Side-chain swaps in an antibody Fv directed at a Mesorhizobium Hpt domain protein

The target is an Hpt domain-containing protein from Mesorhizobium. The site is a largely helical surface with adjoining loops, and the binder is an antibody Fv.

Target sequence: MISDPWNQIRKRFVERCRGDLHRLRESRSSGAYRDSAETLSVLVAIAHSLAGAGGTLGFPEISSRAVELESLLIEGKIDDRTSAALDQLIQAVETVSDRSD

Starting design: VH: DVQLQESGPSLVKPSQTLSLTCSVTGDSVTRGFWSWIRKFPGNRLEYMGYVSFTGKTYYNPSLKSRISITRDTSKNQYYLDLNSVTTEDTATYYCANLLRGYWGQGTLVTVSA VL: DIVLTQSPATLSVTPGNSVSLSCRASQSIEELLHWYQQKSHESPRLLIKYASTRASGIPSRFRGRGRGTRFRLSINSVETEDFGMYFCQQLMSDNYTFGGGTKLEIK

Binder residues carry the prefix H: (heavy chain) or L: (light chain), target residues carry none, and numbering is sequential along each chain. All structures and binding effects are computed rather than measured, and may be mistaken. Each step modifies the working design, the best one so far.

The L:Tyr96→Thr form of the binder is predicted to grip the target about as tightly as the start. In CDR-L3, the tyrosine rests against Ala37 and hydrogen-bonds to Ser41 and the backbone of Ala37 and Glu38. Threonine makes no lasting contact, though L:Asp94 gains a bond to Ser36. The tyrosine's bonds seem to bring little net benefit, but the swap is not kept.

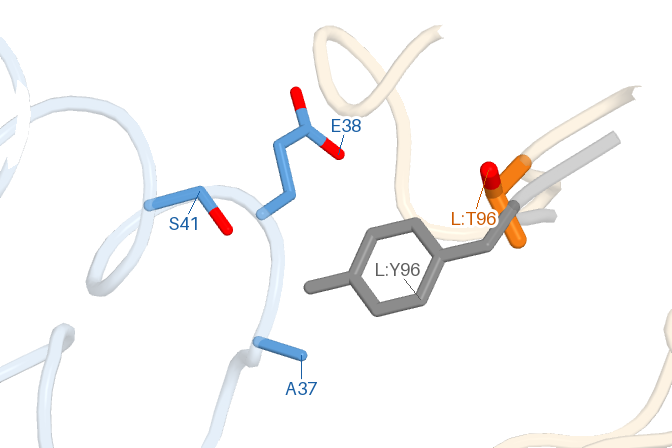
L:Tyr96→Thr beside Ala37, Glu38 and Ser41, with the old side chain gray, the new one orange and target residues blue. Here and below, any dashes link polar atoms that lie close in one sampled model; a bond that most other predictions lack is treated as absent in the text.

H:Arg31→Lys + H:Leu99→Tyr renders the binder less potent in predicted binding, and is dropped. The CDR-H1 lysine settles against Gly76, which arginine only grazed. In CDR-H3, tyrosine keeps leucine's contact with Leu40 and adds hydrogen bonds to Ala37 and Ser41, while L:Tyr96 loses its bond to the Glu38 backbone. The added bonds do not yield a better design, and neither swap can be blamed alone.

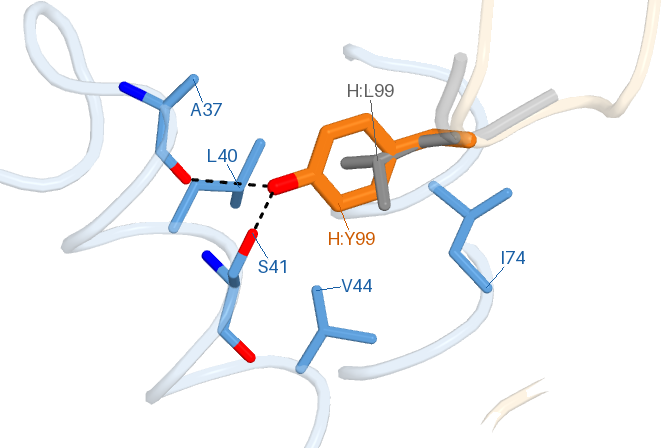
H:Leu99→Tyr with Ala37, Leu40, Ser41, Val44 and Ile74.

For H:Gly101→Ala + L:Asp94→Asn, the computed verdict is beneficial, and both swaps enter the working design. Neither residue at H:101, in CDR-H3, holds a contact with the target. In CDR-L3, asparagine preserves aspartate's packing and hydrogen bonds with Glu38 while removing a negative charge beside that glutamate. Relief of repulsion is a plausible cause, although the alanine could contribute indirectly.

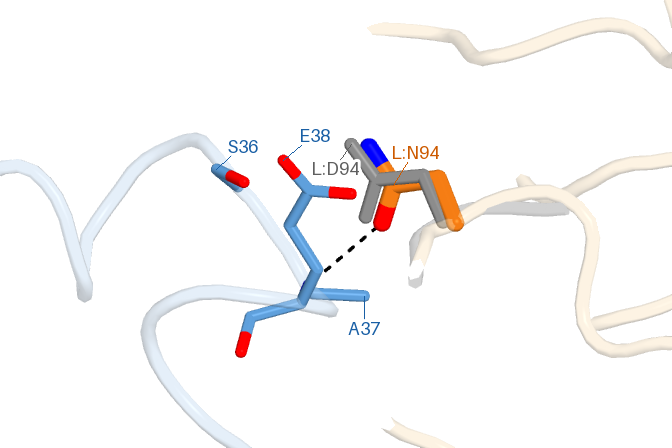
L:Asp94→Asn with Ser36, Ala37 and Glu38.

With L:Ser93→Asp introduced, predicted affinity holds about steady. Either side chain at this CDR-L3 position only brushes Glu38, which may be why a negative charge is tolerated here. Nearby, L:Asn94 gains a bond to the Ala37 backbone as L:Tyr96 loses its bond to Glu38. The working design is unchanged.

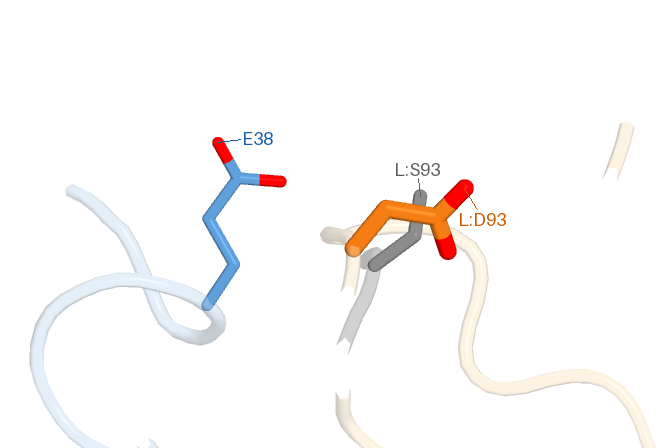
L:Ser93→Asp with Glu38.

H:Tyr50→Phe is expected to leave the binder holding the target far less tightly. The CDR-H2 ring still lies against Ala37, but without its hydroxyl it cannot hydrogen-bond to that residue's backbone. L:Tyr96 also loses its bond to Glu38. So large a penalty for so small a change suggests that the hydroxyl anchors this part of the interface, and tyrosine stays.

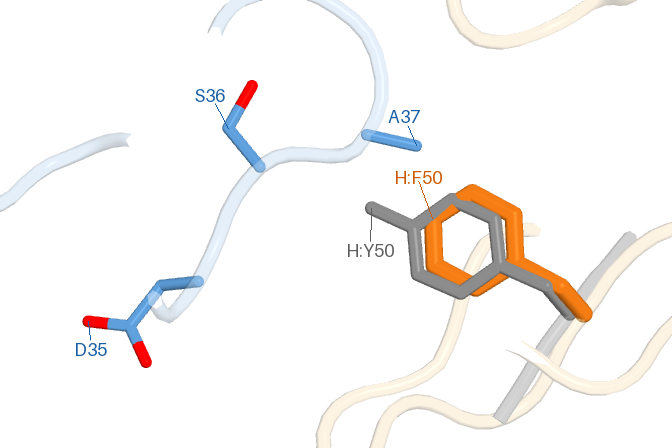
H:Tyr50→Phe with Asp35, Ser36 and Ala37.

The L:Met92→Tyr form is modelled as gripping about as tightly as the working design, and is not adopted. Methionine in CDR-L3 skims Glu38 and Val42, and tyrosine skims only Glu38. Although L:Asn94 gains a bond to the Ala37 backbone, the ring itself appears to find no useful surface.

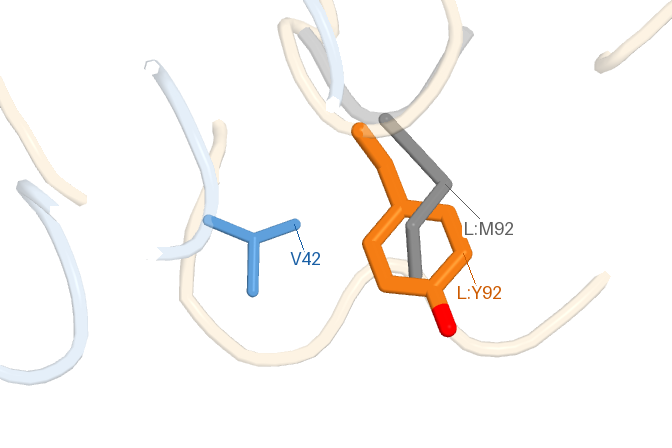
L:Met92→Tyr with Val42.

L:Leu32→Val renders the binder neither clearly more nor less potent in predicted binding. Leucine in CDR-L1 covers Ser41, Val42 and Ala45, whereas the shorter valine scarcely reaches Ala45. Hydrogen bonds from CDR-L3 to Glu38 and Ser41 are lost, while H:Gly32 gains a main-chain bond with Gly76 that may partly compensate. Leucine is retained.

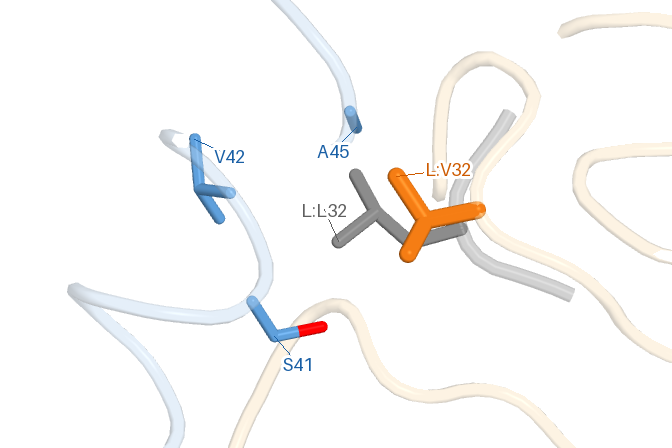
L:Leu32→Val with Ser41, Val42 and Ala45.

The computed verdict on H:Gly32→Asn + L:Thr53→Ser is inconsequential, and neither is kept. In CDR-H1, glycine has only a glancing contact with Gly76, while asparagine hydrogen-bonds to the Ile74 backbone. In CDR-L2, serine keeps the bond to His48 but, lacking threonine's methyl group, no longer packs against it. The effects may cancel, or both may be small.

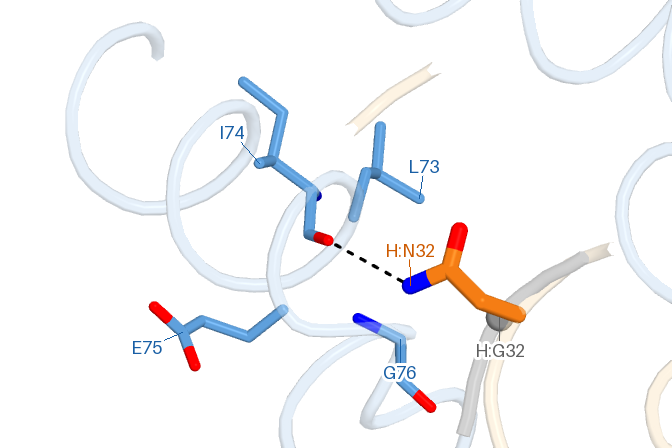
H:Gly32→Asn with Leu73, Ile74, Glu75 and Gly76.

With L:Tyr96→His introduced, predicted affinity rises, and the swap is carried forward. Histidine stays against Ala37 but gives up tyrosine's hydrogen bonds and its packing with Glu38. Elsewhere H:Phe33 meets Arg34, H:Ser52 meets Asp35, and the L:Leu91 backbone bonds to Ser41. A smaller ring may let neighbouring residues settle closer while preserving the Ala37 contact that threonine could not hold.

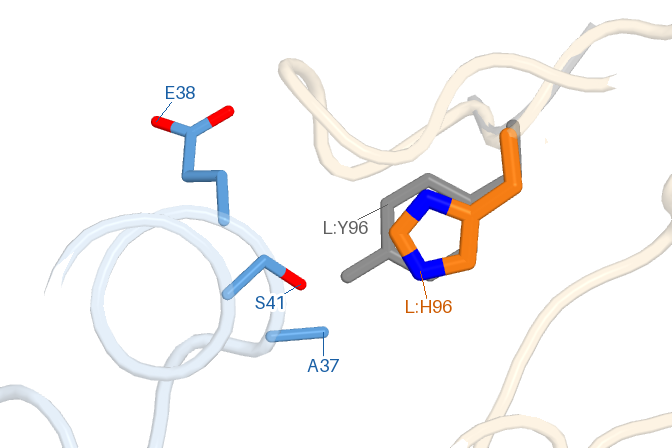
L:Tyr96→His with Ala37, Glu38 and Ser41.

H:Arg100→Met is predicted to leave the binder less tightly bound. Arginine in CDR-H3 lies along Ile74, whereas methionine lies against Glu75 and Gly76. Distant contacts change too: L:Tyr50 trades Ala45 for Ile74, and the salt bridge between L:Glu30 and Arg23 breaks. This suggests that arginine helps set the overall pose, and it remains in place.

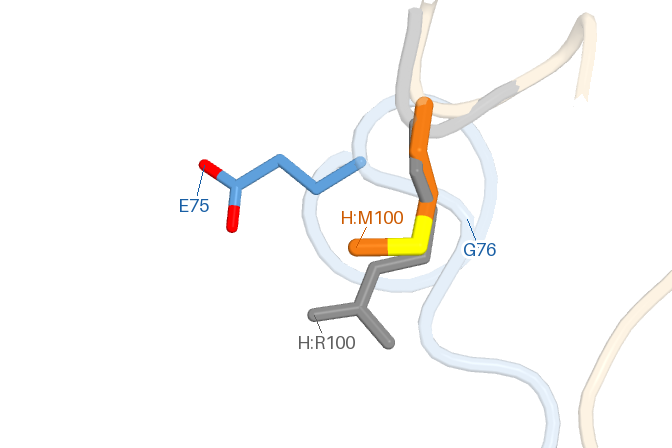
H:Arg100→Met with Glu75 and Gly76, the old binder overlaid on the new pose.

The H:Phe53→Met form is predicted to grip the target more tightly, and becomes the working design. Phenylalanine in CDR-H2 contacts Arg34 and Ile78. Methionine keeps these, extends to Leu40 and Gly76, and forms a main-chain hydrogen bond with Arg34. Its flexible, nonpolar side chain probably fits between these stretches of the target better than a rigid ring does.

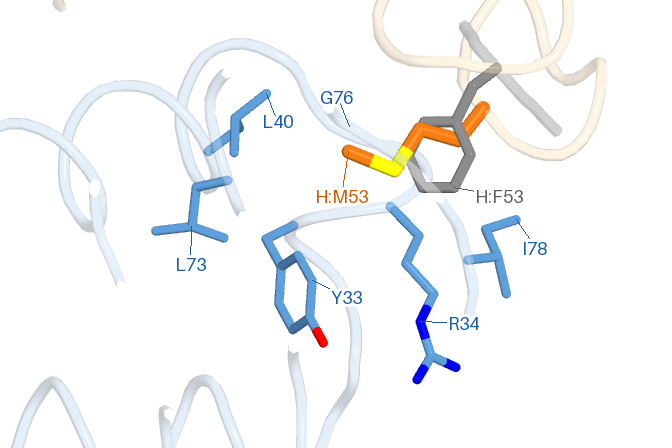
H:Phe53→Met with Arg34, Leu40, Gly76 and Ile78.

H:Met53→Asn + L:Asn94→Asp renders the binder less potent in modelled binding, and is discarded. Asparagine at H:53 keeps the main-chain bond with Arg34 but loses Leu40 and Gly76, and aspartate at L:94 restores the negative charge beside Glu38. Bonds from H:Gly32 to Gly76 and from H:Tyr50 to Asp35 also disappear. Poorer packing and repulsion are both plausible causes, and this step cannot separate them.

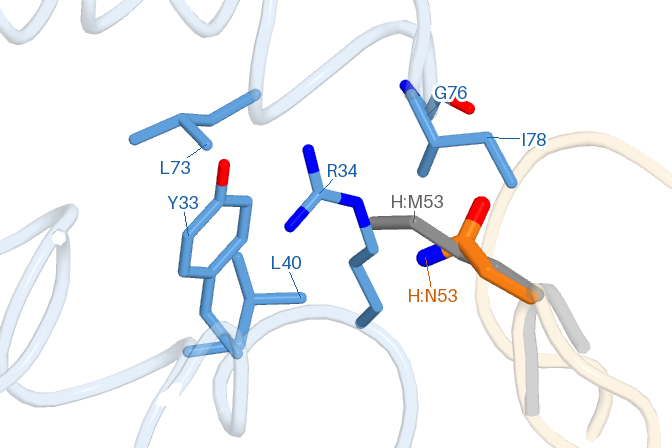
H:Met53→Asn with Arg34, Leu40, Gly76 and Ile78.

For L:Tyr50→Arg, the computed verdict is detrimental, so tyrosine stays. This CDR-L2 ring spans Val44, Ala45 and His48. Arginine keeps only Val44 of these and adds a salt bridge to Glu70, while the heavy chain loses its main-chain bonds with Arg34 and Gly76. The new charge pair apparently cannot replace a broad aromatic face against the helix.

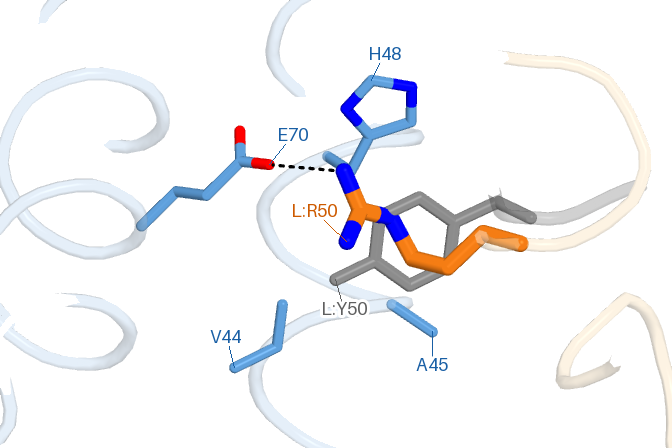
L:Tyr50→Arg with Val44, Ala45, His48 and Glu70.

With H:Arg31→Asn + H:Thr54→Ser introduced, predicted affinity is essentially unchanged, and the pair is not kept. Asparagine removes a positive charge near Lys77 and still touches that residue, but loses Gly76. Serine preserves threonine's hydrogen bond from CDR-H2 to Asp35, and H:Ser52 now bonds there too. A small hydroxyl-bearing side chain seems sufficient at H:54.

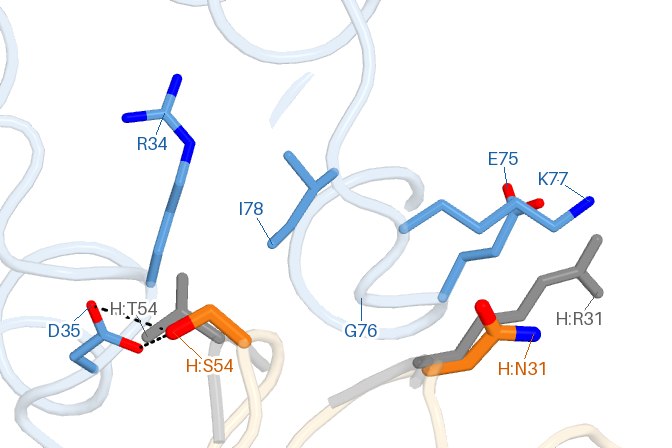
H:Arg31→Asn + H:Thr54→Ser with Arg34, Asp35, Gly76 and Lys77.

H:Tyr50→Asp + H:Arg100→Thr is expected to leave the binder far less tightly bound, and is rejected. Aspartate loses tyrosine's packing against Ala37 and its bonds to the Asp35 and Ala37 backbone. Threonine hardly reaches Ile74, where arginine rested, and CDR-H1 loses contacts with Gly76 and Lys77. Both positions proved sensitive in earlier single swaps, so both may contribute.

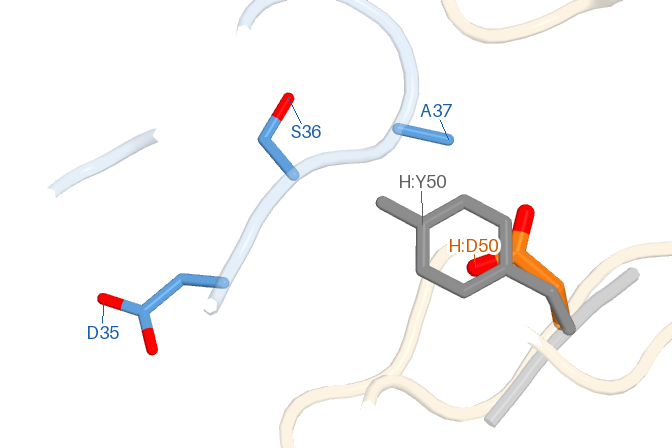
H:Tyr50→Asp with Asp35, Ser36 and Ala37.

The H:Phe33→Ile + L:Met92→Tyr form is computed to grip about as tightly as the working design, which stands. Phenylalanine in CDR-H1 covers Arg34 through Ala37 as well as Leu40, while isoleucine keeps only Ala37 and Leu40. H:Met53 loses Leu40 and its bond to Arg34, H:Thr54 gains Ile78, and L:92 remains peripheral. The contacts do not explain why these losses cost so little.

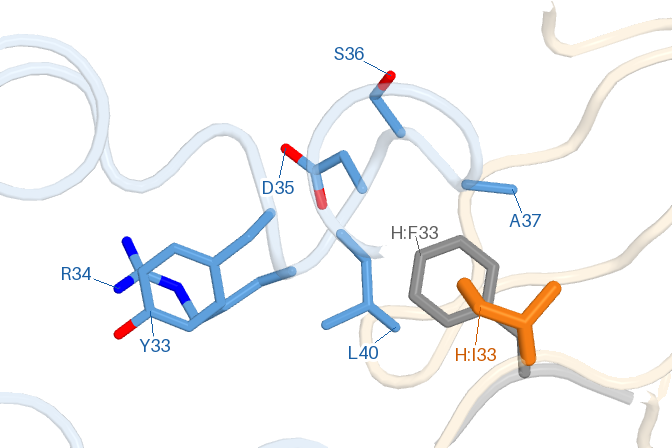
H:Phe33→Ile with Arg34, Asp35, Ser36, Ala37 and Leu40.

H:Arg31→Asp renders the binder no more or less potent to any clear degree in the prediction, and is not adopted. Aspartate replaces the like-charge approach to Lys77 with a salt bridge, but gives up contact with Gly76. Charge pairs at an interface rim are often screened by water, which may account for the indifference.

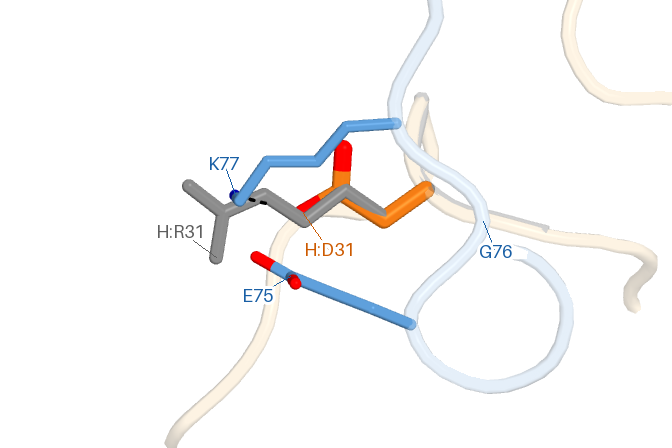
H:Arg31→Asp with Glu75, Gly76 and Lys77.

The computed verdict on L:Leu91→Asp is inconsequential, and leucine stays. This CDR-L3 residue already bonds to Ser41 through its backbone, and aspartate adds a side-chain bond and packing there. H:Leu99 gains Val44 and Ile74, but L:His96 loses Ala37. That loss, or the cost of stripping water from a carboxylate, may offset the gains.

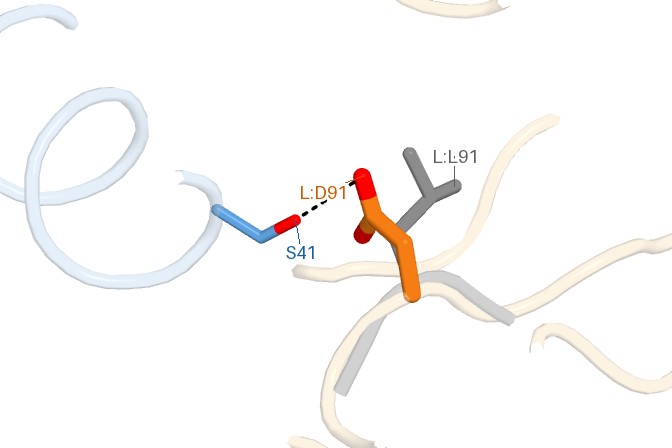
L:Leu91→Asp with Ser41.

The best design overall carries H:Phe53→Met + H:Gly101→Ala + L:Asp94→Asn + L:Tyr96→His. It is predicted to bind far better than the start, and its interface is modelled with confidence.

Final design: VH: DVQLQESGPSLVKPSQTLSLTCSVTGDSVTRGFWSWIRKFPGNRLEYMGYVSMTGKTYYNPSLKSRISITRDTSKNQYYLDLNSVTTEDTATYYCANLLRAYWGQGTLVTVSA VL: DIVLTQSPATLSVTPGNSVSLSCRASQSIEELLHWYQQKSHESPRLLIKYASTRASGIPSRFRGRGRGTRFRLSINSVETEDFGMYFCQQLMSNNHTFGGGTKLEIK

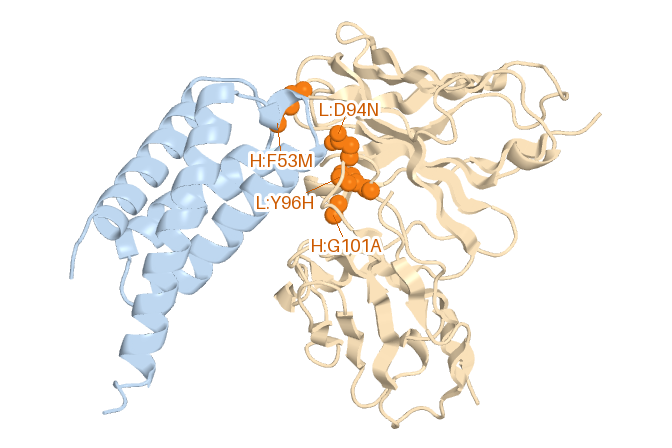
The whole final complex, with the target pale blue, the binder pale orange and side chains that differ from the start as orange spheres.

The predictions favor a binder that closely fits the stretch from Arg34 to Ser41. The clearest requirement is tyrosine at H:50, whose hydroxyl bonds to the target backbone. Around it, they favor flexible, nonpolar methionine at H:53, reaching Leu40 and Ile78, and compact histidine at L:96 against Ala37. Neutral asparagine at L:94 beside Glu38 also appears preferred, although it arrived together with H:Ala101 and was never tested alone. Farther out, tyrosine at L:50 suits the helix at Val44, Ala45 and His48, and arginine at H:100 suits Ile74.

The changes to avoid are removing the H:50 hydroxyl, exchanging the L:50 ring for arginine and replacing H:Arg100 with methionine. Paired swaps also cast doubt on a short polar residue at H:53, an acid at L:94 and a bulky ring at H:99. Positions L:32, L:91, L:92 and L:93 tolerate the swaps tried, as H:31 does aspartate. Across this site, the predictions appear to reward fit more reliably than added hydrogen bonds or salt bridges.